Minibinder design against a Pandoraea nitrate reductase

The target was a nitrate reductase from Pandoraea, and the sequence used may represent a single domain of the protein. The binding site spanned helices and loops, combining a nonpolar patch and nearby glutamates with a stretch rich in basic and polar side chains.

Target sequence: MHLYQRLPIFVFEIEACENLKYITMAIRFNLDRNGQHLSLADWQRLPYEARETLASCVPGDEDFAARLEEIARTHLGQEVARSVDPAPTAWQDANALPPGLLRQCELADLLPPDVGNWGTLTPFRRYVLAKLSRRDTLNHCFVPAMLEFGLAQTQAEL

Starting minibinder, 63 residues: MTDEEFEELVELAKGDPKAKAILDRLIREERELIESGEEDDFTPELAWFRNQRTRLYKKLKSQ

All structures and binding effects described here were computed, and none was measured.

The starting binder met the target through helix 3 and the loop before it. In that loop, D40 made a backbone hydrogen bond to target R28, and D41 formed salt bridges with target K131 and R134. Along the helix, P44 lay against target M25 and C141, E45 paired with target R135, A47 and N51 touched target A16 and E15 respectively, and W48 and F49 rested on target H140. Each step was made on the current lead, the best design up to that point, and compared with it. All substitutions were in the binder.

1. E39F and P44L together were predicted to be beneficial, and the variant became the current lead. Near the start of helix 3, L44 kept the proline's contact with target M25 and exchanged target C141 for E13. In the loop, E39 had only grazed target R28, H37 and S39, and F39 made no lasting contact. Elsewhere, binder T43 gained packing against target L40 and binder R55 a salt bridge to target E15, while binder D41 stopped packing against target R134. Leucine plausibly suited the nonpolar surface around the methionine, but neither substitution was tested alone.

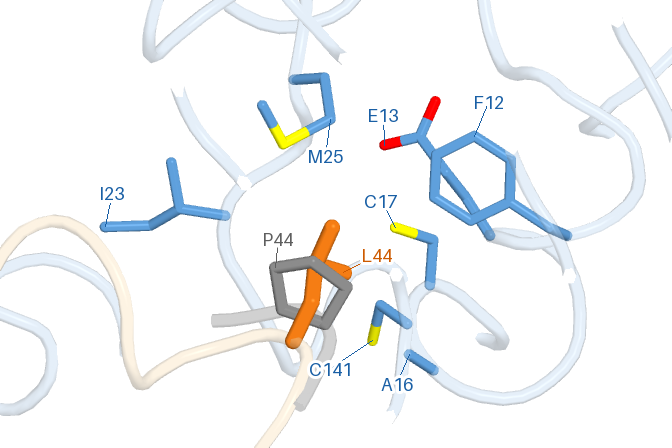
P44L is shown with the old side chain in gray, the new one in orange and target residues, including E13, M25 and C141, in blue. These views use one predicted model apiece and draw its polar contacts as dashes; the text counts only contacts that most of the models share.

2. With A47M, the design was predicted to bind more weakly, and alanine was retained. In helix 3, A47 had sat against target A16 and Y22, whereas the methionine variant could not be placed reliably on the target. The longer side chain may have needed more room than this close approach allowed.

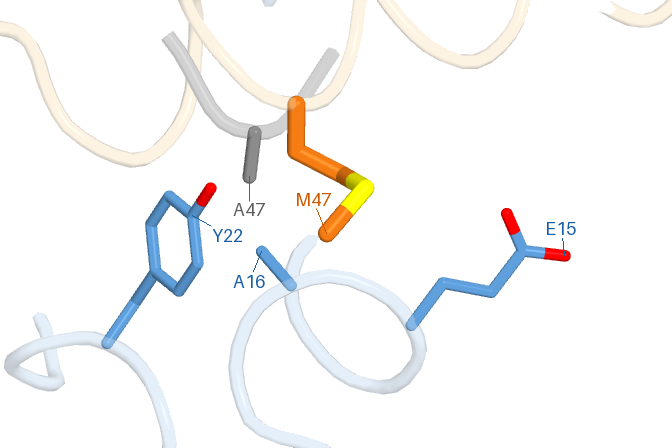
A47M is shown with target E15, A16 and Y22.

3. E45K was predicted to be strongly deleterious and was dropped. From helix 3, E45 had formed a salt bridge with target R135, packed against target N139 and H140, and hydrogen-bonded to the backbone of that histidine. The lysine variant had no dependable binding pose. A likely cause was the placement of a positive charge beside the target's arginine.

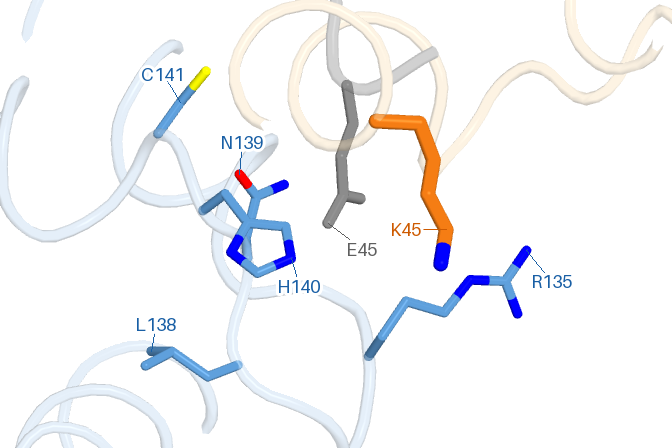
E45K is shown with target R135, N139 and H140.

4. The N51I variant was expected to be a stronger binder and took over as the current lead. In helix 3, N51 had both touched and hydrogen-bonded to target E15. Isoleucine gave up the hydrogen bond but packed against target E15 and A16. Covering the alanine and the carbon portion of the glutamate was apparently worth more than a polar bond that had to compete with water.

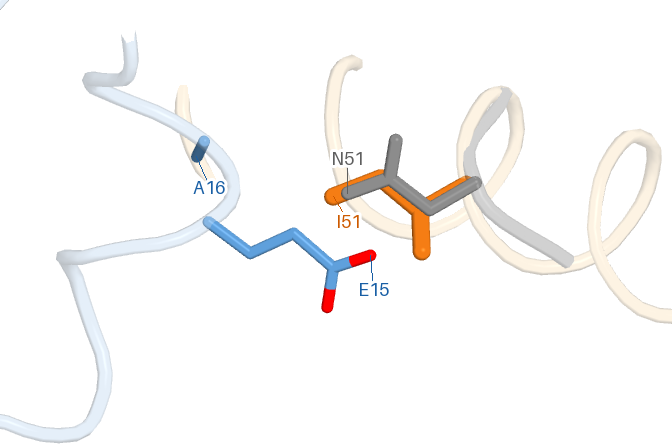
N51I is shown beside target E15 and A16.

5. E45Q gave a design predicted to bind more tightly, and it was carried forward. The salt bridge to target R135 and the hydrogen bond to the target H140 backbone were lost, while Q45 stayed against target N139 and gained a hydrogen bond to it. An amide can both donate and accept hydrogen bonds and costs less to bury than a charge, which may explain why glutamine fared better than either glutamate or lysine.

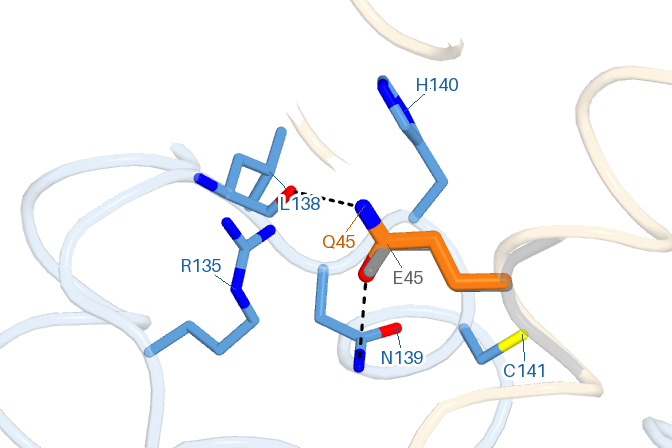
E45Q is shown among target R135, L138, N139 and H140.

6. F42H was predicted to be neutral, so the current lead stood. In the binder loop, F42 had lain against target R134 and R135, and histidine kept only the R135 contact. Either flat ring can rest along an arginine side chain, which may have been enough at this position.

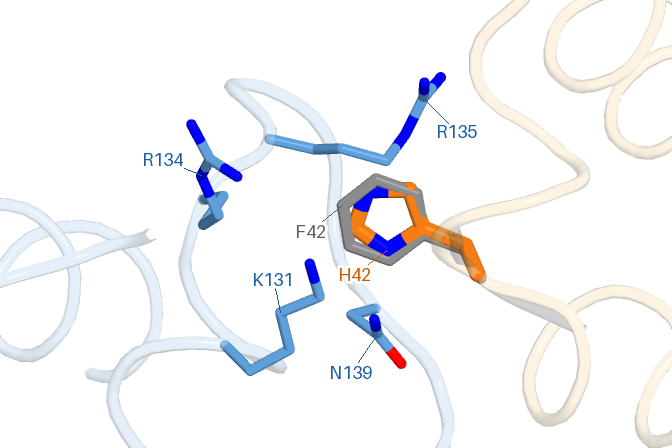
F42H is shown with target K131, R134 and R135.

7. Predicted binding was essentially unchanged by R25N, which was not kept. Neither arginine nor asparagine at this helix 2 position held a consistent contact with the target, in keeping with the lack of effect.

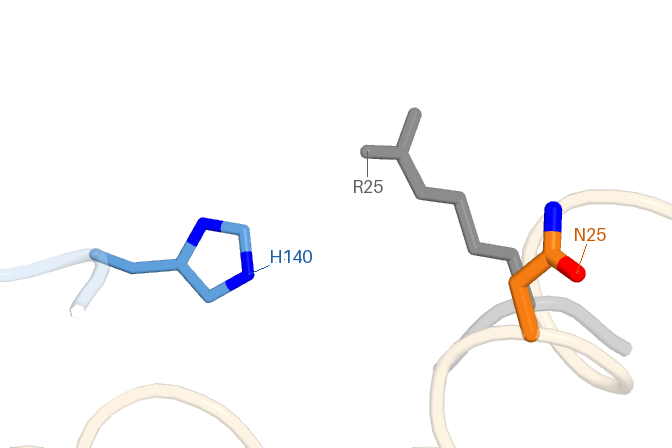
R25N is shown with target H140.

8. The R55K variant was expected to bind about as well as the current lead, and arginine stayed. Both side chains reached from helix 3 to form a salt bridge with target E15, suggesting that either positively charged group could serve.

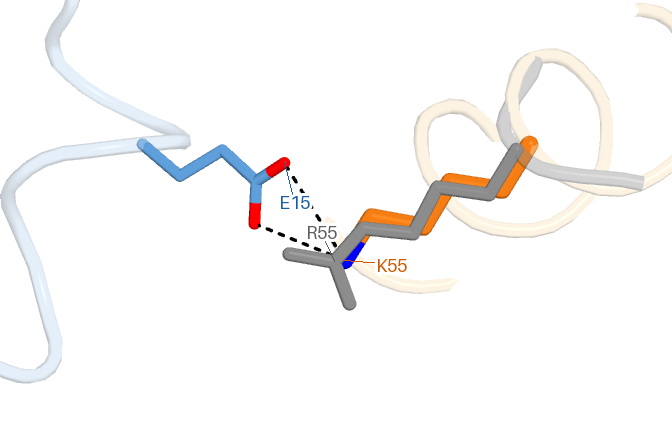
R55K is shown opposite target E15.

9. With L44Y, the design was predicted to bind far worse, and leucine was retained. L44 had packed against target E13 and M25. Tyrosine kept both, added target A16, C17 and C141, and hydrogen-bonded to target E13. Elsewhere, however, hydrogen bonds from binder E29 to target H140 and from binder D40 to the target L40 backbone disappeared, as did a like-charge approach between binder D41 and target D85. The bulky ring may have shifted the binder, so that richer local contact came at the expense of the wider interface.

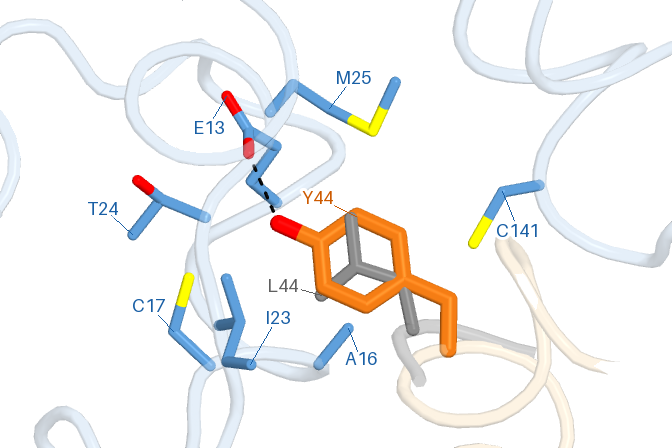
L44Y is shown with target E13, A16, C17, M25 and C141.

10. A47L was expected to make a much weaker binder and was discarded. Alanine's packing against target A16 and Y22 gave way to a complex with no reliable arrangement. As with methionine, the likely problem was excess bulk where helix 3 ran close to the target.

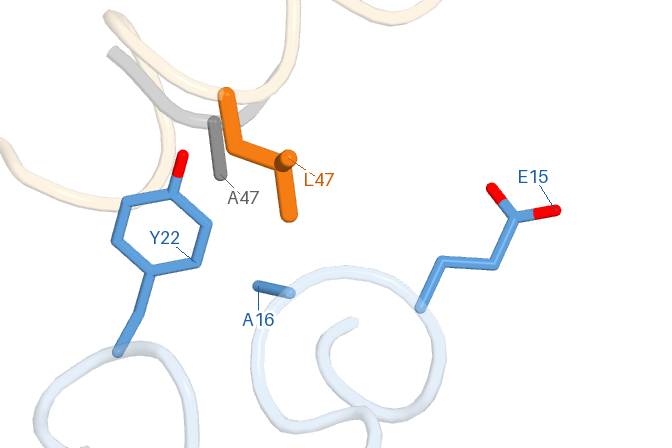
A47L is shown near target E15, A16 and Y22.

11. F39A was predicted to be beneficial and joined the current lead. Neither residue at this loop position held a steady contact with the target. Nearby, binder F42 gained packing against target K131, although binder E38 also came close to the like-charged target D85. Removing an unused hydrophobic ring may have let the loop settle differently, but direct contacts did not explain the gain.

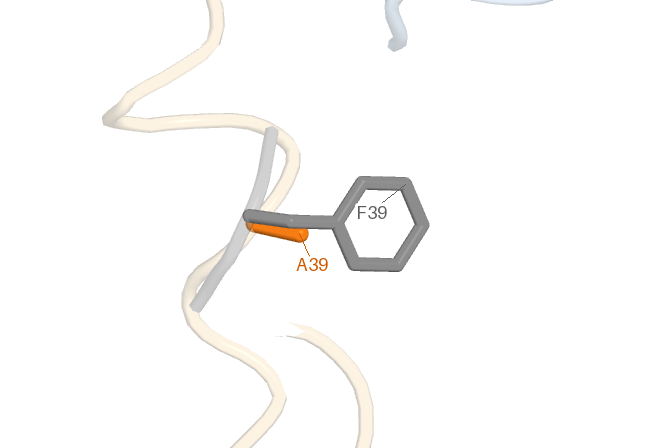
F39A is shown with no target residue near enough to be drawn.

12. The pair L33F and I51K was predicted to be strongly deleterious, and neither was kept. L33 in helix 2 had leaned on target R135, and I51 in helix 3 had covered target E15 and A16. No trustworthy pose emerged for the variant. Phenylalanine could have crowded the arginine, or lysine could have spoiled nonpolar packing despite the nearby glutamate, but the two effects could not be separated.

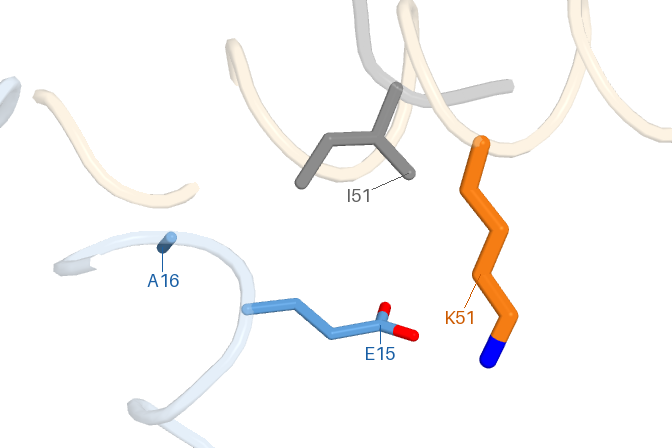
I51K is shown with target E15 and A16.

13. R55K, tried again on the updated lead, was once more predicted to be neutral and was not adopted. Lysine preserved the salt bridge to target E15, supporting the view that the two basic residues were interchangeable here.

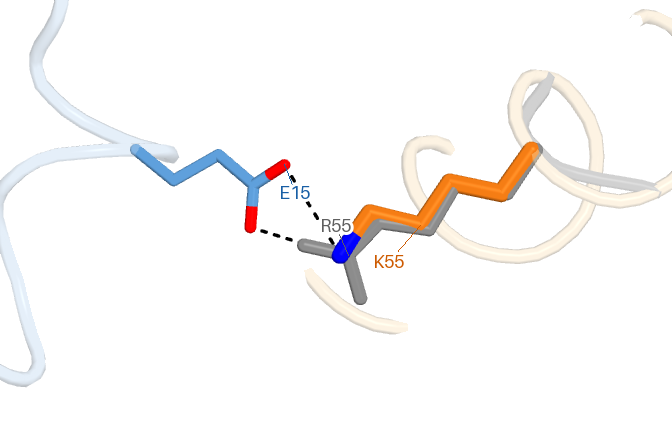
R55K is shown alongside target E15.

14. A variant carrying D40M and L44F was predicted to bind much more weakly and was set aside. In the loop, D40 had made a backbone hydrogen bond to target R28, touched target H37 and S39, and hydrogen-bonded to the target L40 backbone. L44 had rested on target E13 and M25. The variant's position on the target was uncertain. Methionine removed a short polar side chain suited to bonding with backbone, and phenylalanine brought bulk resembling the earlier tyrosine, so either or both could have been responsible.

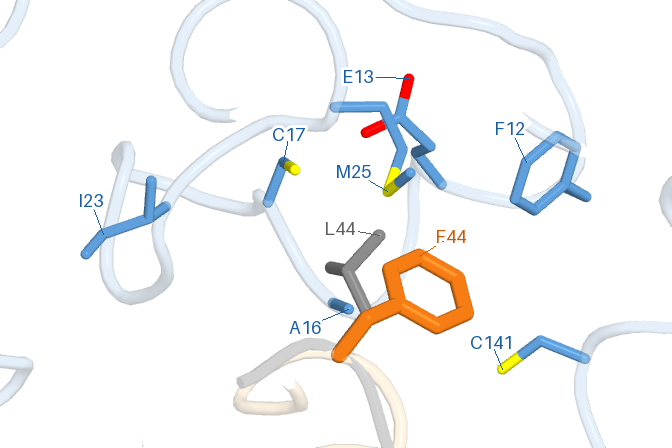
L44F is shown with target E13, M25 and C141.

15. R50V with I51V was expected to give a far weaker binder, and the current lead was unchanged. In helix 3, R50 had only brushed target Y22 and L40, and V50 just reached the tyrosine. V51 still touched target E15 but lost isoleucine's contact with target A16. Binder T43 gained a hydrogen bond to the target I23 backbone, while binder F42 lost its packing against target K131. The shorter reach of V51 was a plausible cause, consistent with step 4, though a contribution from R50V could not be excluded.

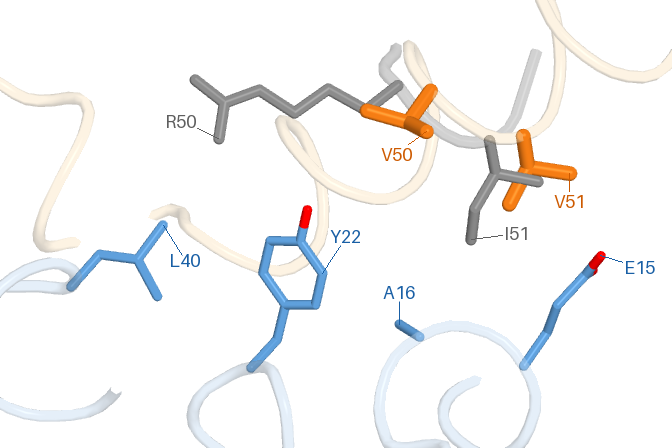
I51V and R50V are shown with target E15, A16, Y22 and L40.

16. G15S was predicted to be highly deleterious, and glycine was kept. Binder G15, at the end of helix 1, had no sustained target contact, yet the serine variant lacked a well-defined bound position. Contacts did not account for this. Glycine often ends a helix with backbone angles that other residues adopt poorly, so the substitution may have disturbed the binder's own fold.

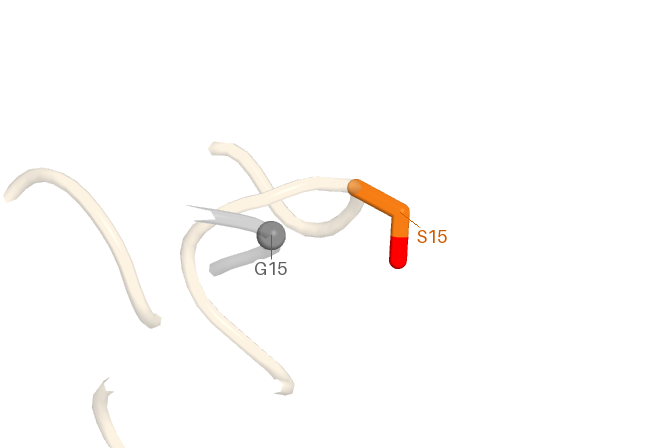
G15S is shown with no target residue within drawing range.

17. With A47V and R55H, the design was predicted to bind far worse, and both were dropped. A47 had fitted against target A16 and Y22, and R55 had paired with target E15, but the variant could not be positioned with any certainty. Valine added bulk where larger residues had already fared poorly, and histidine, mostly uncharged at neutral pH, would be a poor salt-bridge partner. Their separate contributions remained unknown.

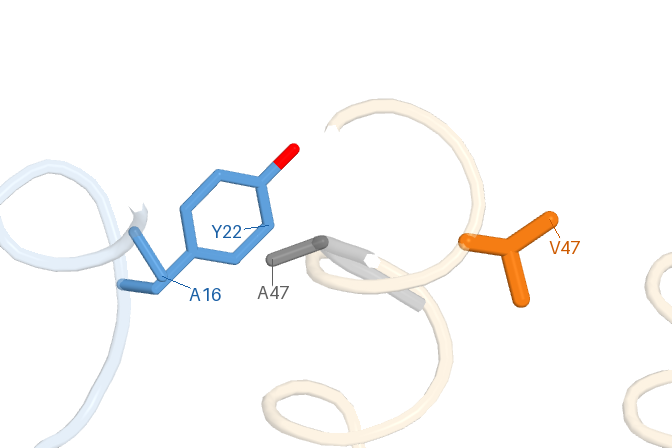
A47V is shown with target A16 and Y22, with the variant laid onto the earlier design's pose.

18. W48Y was predicted to be neutral, and tryptophan remained. Both aromatic side chains packed from helix 3 against target H140, so the smaller ring appeared sufficient for this contact.

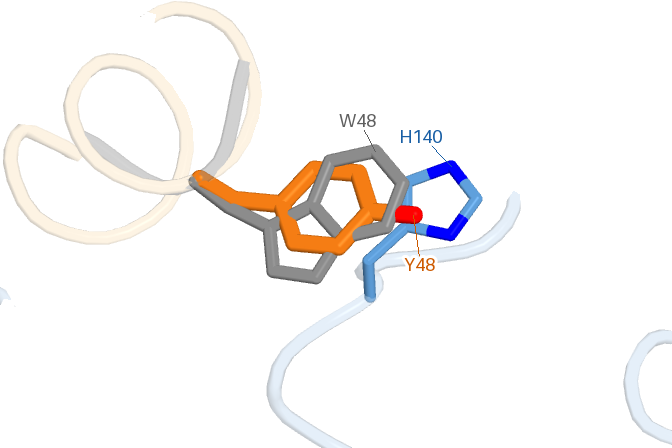
W48Y is shown beside target H140.

The best design overall was the one from step 11, carrying E39A, P44L, E45Q and N51I relative to the start. It was predicted to bind far more tightly than the starting design, and its interface was modelled with confidence.

Final sequence: MTDEEFEELVELAKGDPKAKAILDRLIREERELIESGEADDFTLQLAWFRIQRTRLYKKLKSQ

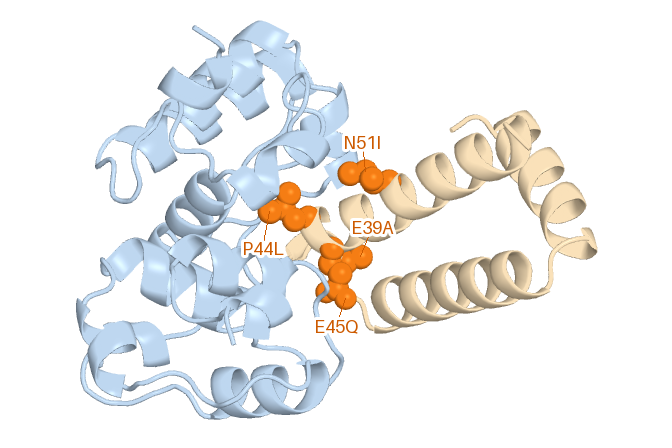
The whole final complex is shown with the target in pale blue, the binder in pale orange and the side chains that differ from the start as orange spheres.

For this target, the predictions favored a binder whose helix 3 offered closely sized nonpolar side chains: leucine at 44 against target E13 and M25, alanine at 47 against target A16 and Y22, and isoleucine at 51 over target E15 and A16. Position 45 did best with a neutral amide, which in the final model hydrogen-bonded to target N139 and the target L138 backbone. Other binder positions allowed a choice, with phenylalanine or histidine at 42 against target R135, tryptophan or tyrosine at 48 against target H140, and arginine or lysine at 55 opposite target E15. Binder D40, D41 and T43 supplied polar contacts to target R28, and alanine was preferred to phenylalanine at loop position 39.

The predictions argued against enlarging binder A47, placing tyrosine at 44 or lysine at 45, and replacing binder G15 with serine. L33F, D40M, L44F, R50V, I51K, I51V and R55H also warranted caution, although each was tested only as half of an unfavorable pair. Overall, predicted binding favored side chains that fitted the available space over those that simply reached more of the target.